# A minibinder and the AHSA1-like domain

The target was the Activator of Hsp90 ATPase AHSA1-like N-terminal domain-containing protein from Anaeramoeba flamelloides.

Target sequence: MSKWNVGNFHWEEINLNKWAKERLEELITNDDLAFGDFEAGKMMLESVEVSGDAYINVRRGKRIPGWELTIQIKIKGHITGSEESIKKKYSCGLKFRNVAEGEEEHEYIVTHSCDKKFEQVPGFLQKKVVPKVLEQIRILIKEIREK

Starting binder sequence: PEVIIEPSPHGLLLYIELIDAESGRLYVQETPLPADASDEQIAEAMREFLEFIREVREEEEAAAQ

The two are predicted to dock like this:
């Protein structure tokens, strides 16, 4: 006789949305290595906004985590010209999508915007900032799995 | 916008780039795709890219007021 799963009524869902959003915003904000001085200027975090869902399904004592997050980061800064008193301001945006259970890091969709006049800024963003944000995402995912 | 589709170790990588001459901003999106990606998946990636641009433009307009 095949077993029927009559215990489906015992599943529960633990909503982690508020915690995950606040925690990831905290992680990104506190990572000083992602923002700060570079060459002839400074890059500063303006804002972090995390949206989407995070949860744990509990079924007969098994904990099954899930998430699908969007992370939006606004960045501001300046480039110091050859004269110390000359600062040229810029802004950048970053967006991470497809940050979801079952997706590997290489499957994330990354979109950015930068002022084209400051050619060193996109390179710094891609080579320094994006990897640091990915580190914080990895920490959050580990924490979700450990709940 | 400039669209390039390249092979990647995990399938395809869709690279979308636009330079907005009015604002002087560069926009870039990298969308990983499966090797058998459909036209609809490519179209969705384009819609996501254009929505990002719209969001940035709206934020810039609000800040100028």
């Amino acid at each position: 006789m095949s077993k029927w799963n009559v215990g489906n009524f015992h599943w529960e869902e633990i909503n982690l949305n508020k915690w995950a959003k606040e925690r990831l915003e905290e992680l990104i904000t506190n990572d000083d290595l992602a923002f700060g001085d570079f060459e002839a200027g400074k890059m500063m975090l303006e804002s972090v906004e995390v949206s989407g869902d995070a949860y744990i399904n509990v079924r007969r004592g098994k904990r099954i985590p899930g998430w699908e997050l969007t992370i939006q980061i606004k960045i501001k800064g300046h480039i110091t010209g050859s004269e110390e008193s000359i600062k040229k301001k810029y802004s950048c945006g970053l967006k991470f999508r497809n940050v979801a259970e079952g997706e590997e890091e290489h499957e994330y969709i990354v979109t950015h915007s930068c002022d084209k006049k400051f050619e060193q800024v996109p390179g710094f963003l891609q080579k320094k900032v994006v990897p640091k944000v990915l580190e914080q995402i990895r920490i959050l995912i580990k924490e979700i799995r450990e709940k | 916008p400039e669209v390039i589709i390249e092979p990647s170790p995990h399938g395809l990588l869709l690279y979308i780039e636009l330079i907005d001459a009015e604002s002087g901003r560069l926009y870039v999106q990298e969308t990983p795709l499966p090797a058998d990606a459909s036209d609809e998946q490519i179209a969705e990636a384009m819609r996501e890219f254009l929505e990002f641009i719209r969001e940035v433009r709206e934020e810039e307009e609000a800040a100028a007021q």

All structures were computed, and each outcome came from comparing predicted interfaces rather than from measurement.

## The third strand, the helix and the loop at position 10

The binder bearing Tyr27Arg and Glu55Gln was predicted to fall far short of the running best, here the starting design. Tyr27, in the binder's third strand, had rested against target Ser113, while Glu55, in its helix, had formed a salt bridge with target Lys95. The mutant could not be placed reliably on the target. Losing an aromatic surface or shifting the charge toward positive may have hurt, but the effects could not be separated.

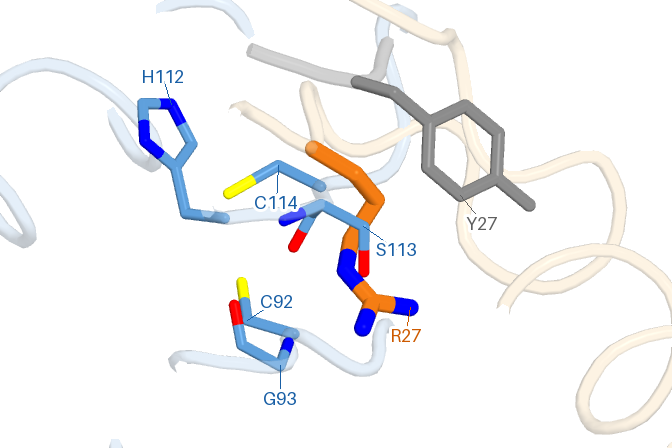
Tyr27Arg laid onto the earlier pose near target Gly93, His112 and Ser113, with the old side chain gray, the new one orange and target residues blue. Only one of the repeated predictions is pictured each time, with dashes for its possible hydrogen bonds; a bond that most other predictions lack is treated as absent in the text.

Predicted binding after His10Glu and Glu55Asp was much weaker. The binder's loop residue His10 had lain against target His106, and Glu55 had paired with target Lys95. One swap replaced a ring with an acid and the other shortened an acid, but no dependable bound structure emerged to show which mattered.

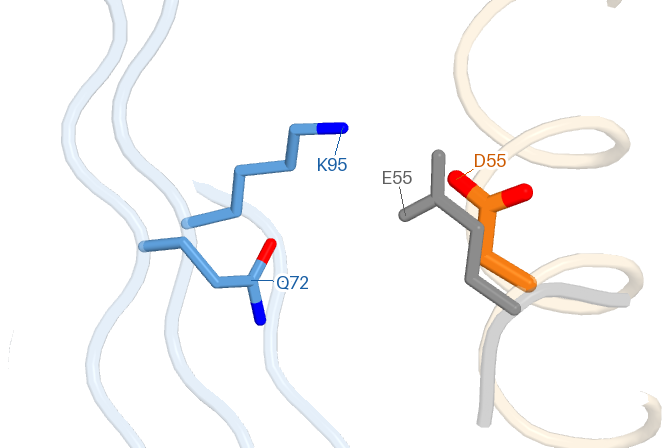
Glu55Asp, from the double mutant, with target Gln72 and Lys95.

Consider Glu55Asp alone. Relative to the running best, predicted affinity was neither raised nor lowered, and the swap was not kept. Aspartate, one methylene shorter, only grazed target Lys95. The full salt bridge therefore seemed dispensable here, which pointed to His10Glu, alone or in combination, as the source of the previous loss.

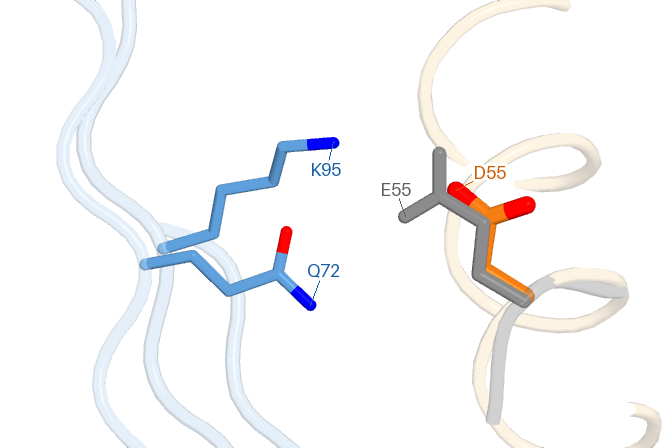
Glu55Asp as a single swap, with target Gln72 and Lys95.

Think of His10Thr as a downgrade to predicted binding. Threonine still touched target His106, so no lost contact explained the drop. A small branched side chain may have been a poor substitute for the broad face of histidine's ring.

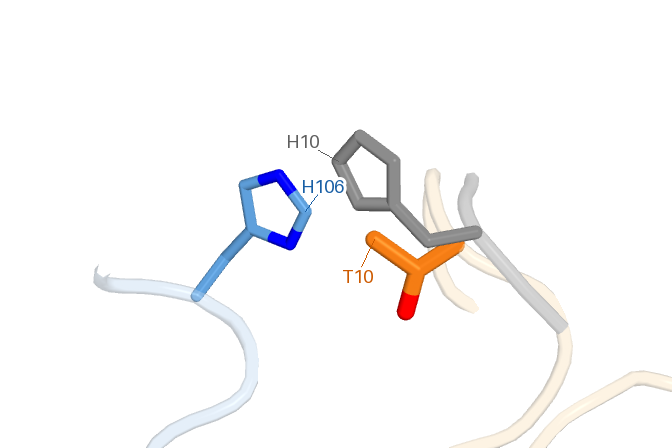
His10Thr beside target His106.

The binder bearing Glu48Ala and Phe52Trp greatly underperformed the running best in the prediction. Glu48 had only brushed target Arg97 and Ile109, whereas Phe52 had nestled among target Lys95, Thr111, His112 and Ser113. The mutant's placement was uncertain. Tryptophan's double ring may have been too large for that site, although the alanine could also have contributed.

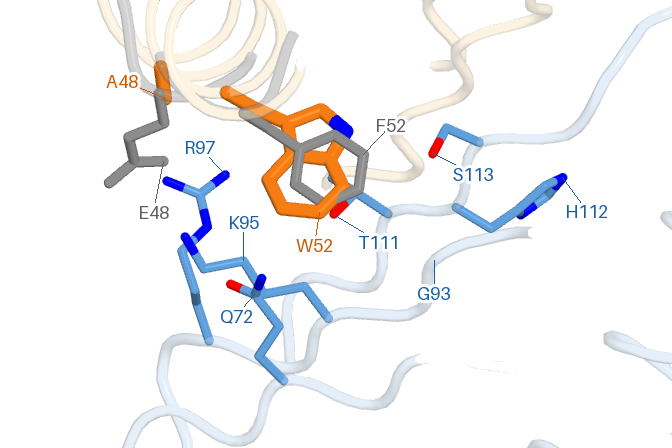
Phe52Trp and Glu48Ala with target Lys95, Arg97, Thr111, His112 and Ser113.

Binding after Arg25Val and Gln29Ser was computed to be far weaker. On the binder's third strand, Arg25 had hydrogen-bonded to target Ser91 and Ser113, while Gln29 had lain across target Ile109 and Thr111, hydrogen-bonding to the latter. The mutant docked differently, with Val25 against target Trp11 and Ser29 against target Phe9. The two long polar side chains, taken together, probably helped hold the strand in place.

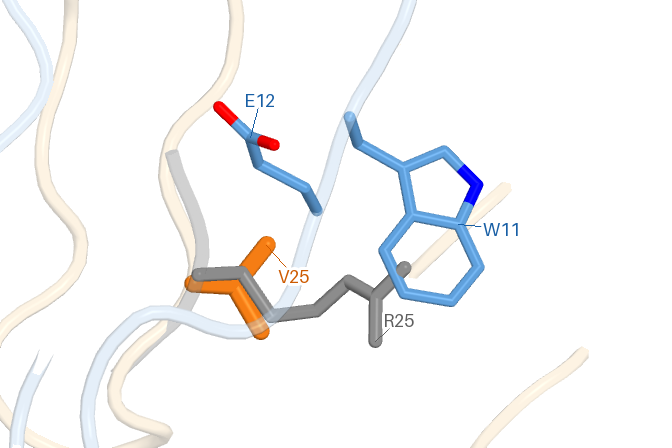
Arg25Val near target Trp11 and Glu12, with the old binder laid onto the new pose.

Consider Thr31Lys with Pro32Trp. This mutant's expected affinity was sharply lowered. Thr31 had touched target Ile109, and Pro32 had fitted against the target stretch from His106 to Ile109. No trustworthy complex was obtained. Two bulky replacements may have crowded a site suited to compact residues, and the starting design remained the running best.

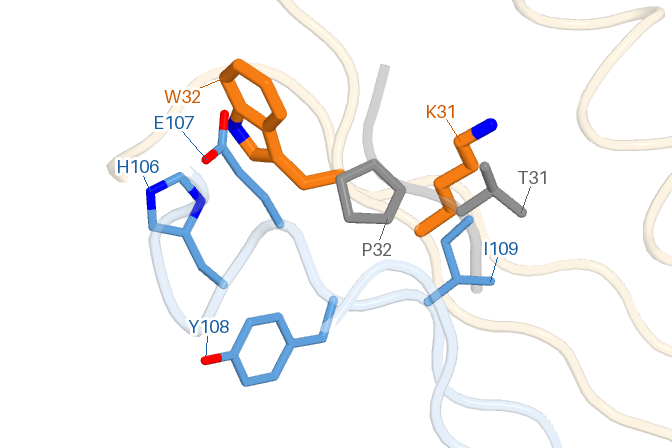
Pro32Trp and Thr31Lys with target His106, Glu107, Tyr108 and Ile109.

## The helix face near target Arg97 and the strand alongside

Think of Glu48Phe as an upgrade to predicted binding. Where glutamate had hardly reached target Arg97 and Ile109, phenylalanine settled against both. A ring can cover an isoleucine and the hydrocarbon stem of an arginine, which apparently served better than a charge that formed no salt bridge. Nearby, binder Phe49 met target Thr111, binder Glu51 formed a salt bridge with target Arg97, and binder Phe52 reached target Gly93. This mutant became the running best.

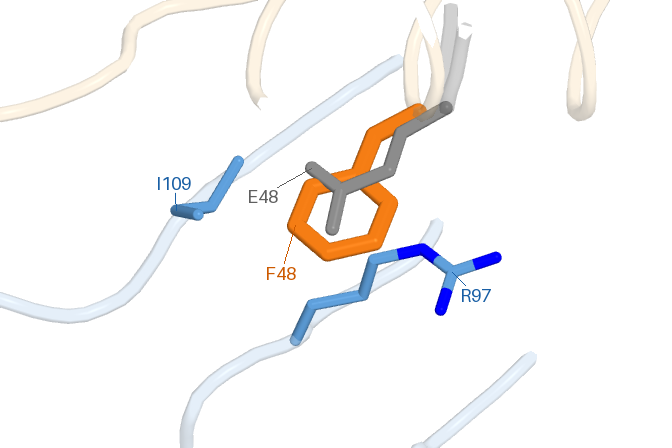
Glu48Phe with target Arg97 and Ile109.

The binder bearing Arg25Thr and Glu51Asp was predicted to underperform the new running best by a wide margin. Thr25 lacked arginine's hydrogen bonds to target Ser91 and only skimmed target Ser113, Cys114 and Asp115. Asp51 lost the salt bridge to target Arg97, although binder Glu55 picked one up. Both swaps shortened a side chain, and either loss of reach could have been costly.

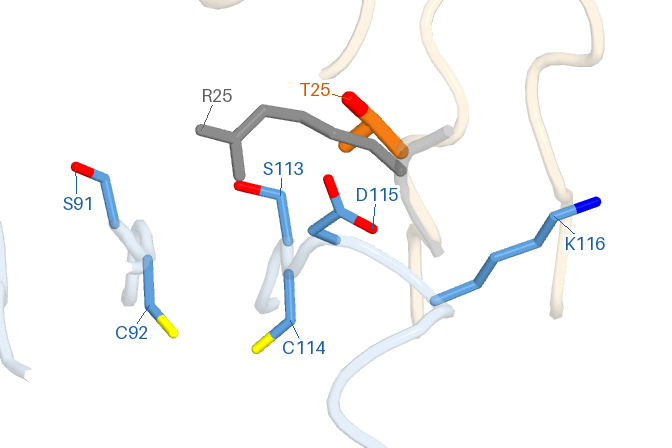
Arg25Thr with target Ser91, Ser113, Cys114 and Asp115.

Modelled binding after Glu51Lys was much weaker. The salt bridge to target Arg97 disappeared, and lysine found no lasting partner. This single swap suggested that charge mattered at position 51, since it replaced an attraction to the arginine with a likely repulsion.

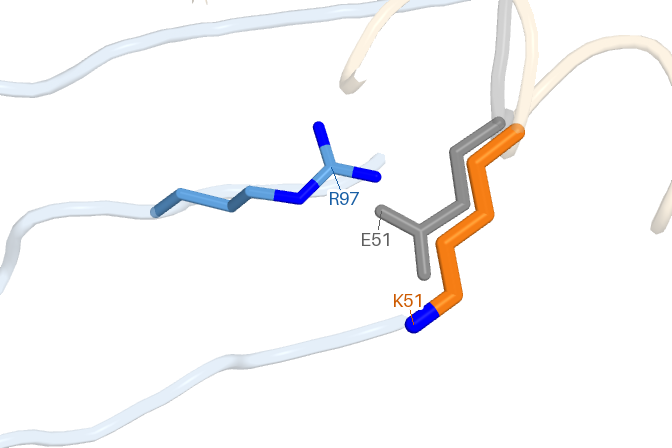
Glu51Lys with target Arg97.

Consider Leu26Val. Predicted affinity stayed about level with the running best, and leucine was retained. Both residues made a main-chain hydrogen bond with target Cys114, a bond that needs no particular side chain. Valine, which suits strands well, also touched target Lys116, without evident benefit.

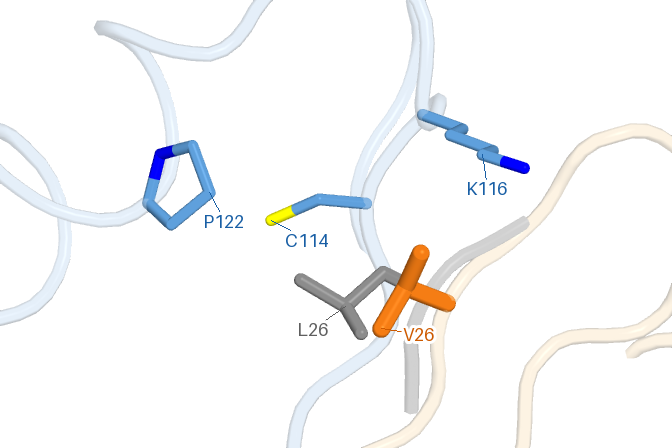
Leu26Val with target Cys114, Lys116 and Pro122.

Think of Ala21Glu with Phe52Tyr as a step up in predicted binding. Ala21, in a binder loop, had made no stable contact, whereas glutamate reached target Lys116 to form a salt bridge. Tyr52 preserved the ring's contacts with target Lys95, Thr111, His112 and Ser113, and added hydrogen bonds to target Ser113 and the backbone of target Gly93. Each swap supplied a polar partner, so neither could take sole credit. Both were carried forward.

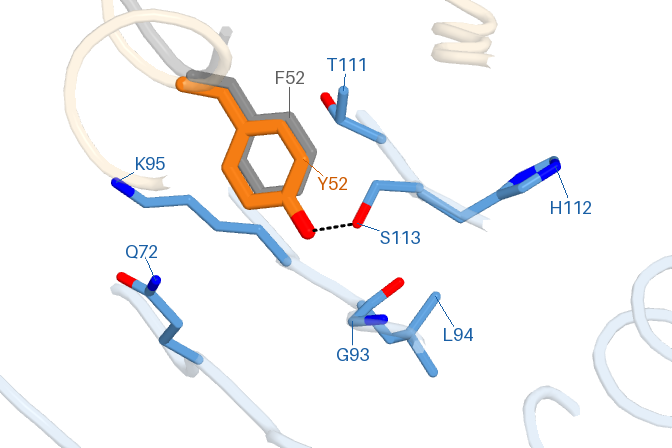
Phe52Tyr among target Gly93, Lys95, Thr111, His112 and Ser113.

The binder bearing Gln29Ser and Glu55Asp fell far below the running best in the prediction. Ser29 kept a hydrogen bond to target Thr111 but no longer reached target Ile109, while Asp55 still paired with target Lys95. Binder Phe48 also lost touch with target Ile109, and binder Glu51 lost its bridge to target Arg97. Because Glu55Asp had been neutral in an earlier design, shortening Gln29 was the likelier cause, though it was not tested alone.

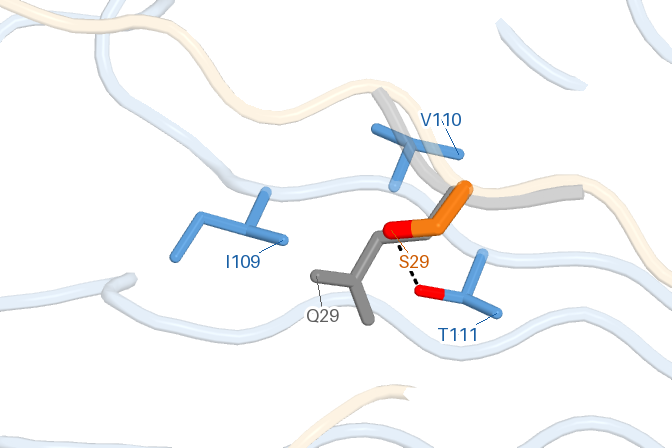
Gln29Ser with target Ile109, Val110 and Thr111.

Binding after Glu6Arg and Phe48Leu was predicted to be stronger. Position 6, in the binder's first strand, had no persistent target contact before or after. Leu48 gave up target Ile109 but stayed against target Arg97 and made a backbone hydrogen bond to it, and binder Gln29 gained a hydrogen bond to the same arginine. The smaller hydrophobic residue may have left room for this network, although an indirect effect of Arg6 could not be excluded. Both swaps entered the running best.

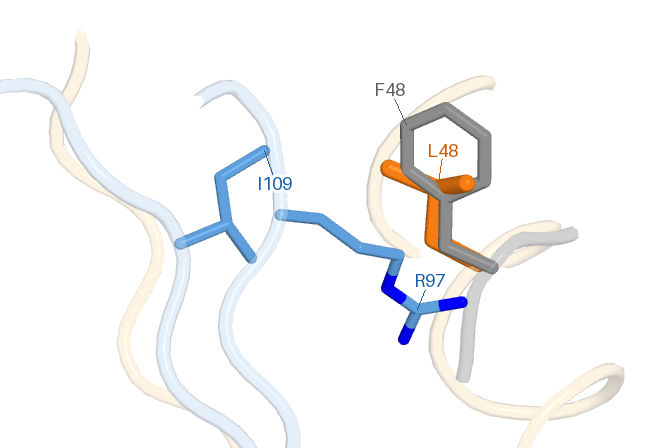
Phe48Leu with target Arg97 and Ile109.

## Along the paired strands

Consider Arg25Glu with Glu59Asp. Relative to the running best, computed affinity was greatly lowered. Glu25 hydrogen-bonded to the backbone of target Cys114 and Asp115 instead of to target Ser91, while Asp59, in the binder's helix, kept the salt bridge with target Lys74. Binder Glu21 lost its bridge to target Lys116. New contacts from binder Leu26 to that lysine and from binder Tyr52 to the backbone of target Gly93 did not compensate. The charge reversal at position 25 seemed the likelier cause, but it was not isolated.

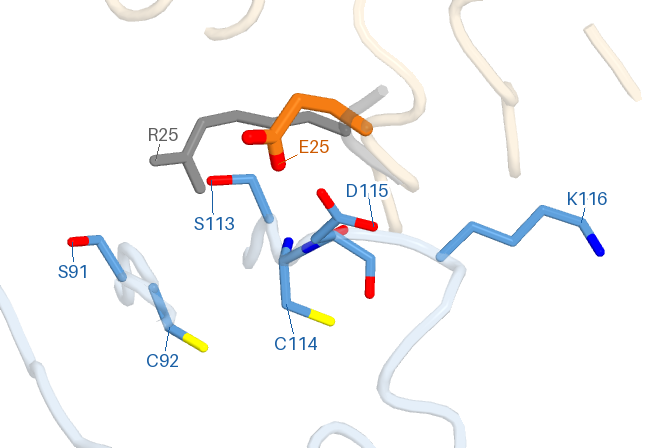
Arg25Glu with target Ser91, Cys114, Asp115 and Lys116.

Think of Gln29Phe as a large downgrade to predicted binding. The ring still covered target Ile109 and Thr111 but could not make glutamine's hydrogen bonds to target Arg97 and Thr111. Binder Pro32 also came away from target His106, Tyr108 and Ile109. Hydrophobic contact alone seemed insufficient here, and the added bulk may have lifted the end of the strand.

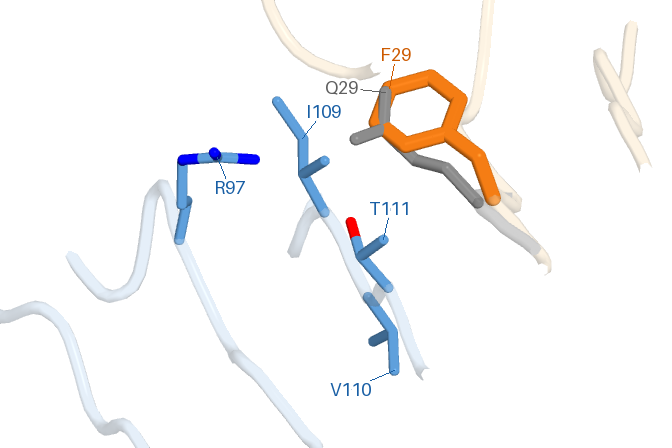
Gln29Phe with target Arg97, Ile109, Val110 and Thr111.

The binder bearing Glu30Arg was predicted to perform like the running best, and the swap was not adopted. The main-chain hydrogen bond with target Val110 survived the charge reversal, although binder Gln29 lost its bond to target Arg97. Like position 26, this position appeared to work mainly through its backbone.

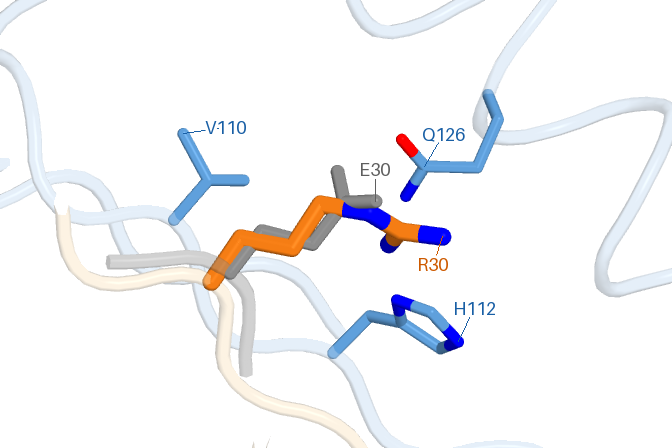
Glu30Arg with target Val110, His112 and Gln126.

## The whole interface

The overall best design differed from the start by Glu6Arg, Ala21Glu, Glu48Leu (by way of phenylalanine) and Phe52Tyr, and was predicted to bind far better.

Final binder sequence: PEVIIRPSPHGLLLYIELIDEESGRLYVQETPLPADASDEQIAEAMRLFLEYIREVREEEEAAAQ

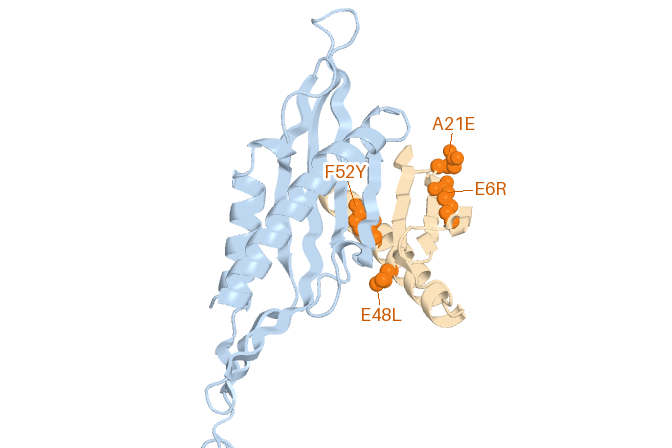
The final complex, with the target pale blue, the binder pale orange and the side chains that differ from the start as orange spheres.

The predictions favored a binder strand whose Gly24, Leu26, Val28 and Glu30 paired by backbone with target Lys116, Cys114, His112 and Val110. Positions 26 and 30 tolerated the swaps tried. The other tested side chains near them were best left as they were: a long hydrogen-bond donor in Arg25, an amide that both packed and hydrogen-bonded in Gln29, and the compact Thr31 and Pro32. Of these, only Gln29 was tested alone. In the binder's loops, histidine was preferred at position 10, and an acid at 21 paired with target Lys116.

On the binder's helix, the predictions favored a hydrophobic residue at 48 and glutamate at 51, both facing target Arg97, and a single aromatic ring at 52, where tyrosine could also hydrogen-bond to target Ser113. Acids at 55 and 59 met target Lys95 and Lys74. The clearest things to avoid were lysine at 51, phenylalanine at 29 and threonine at 10. With less certainty, the paired swaps also argued against replacing Arg25 or Tyr27, shortening Gln29, an acid at 10, and bulky additions at 31, 32 or 52.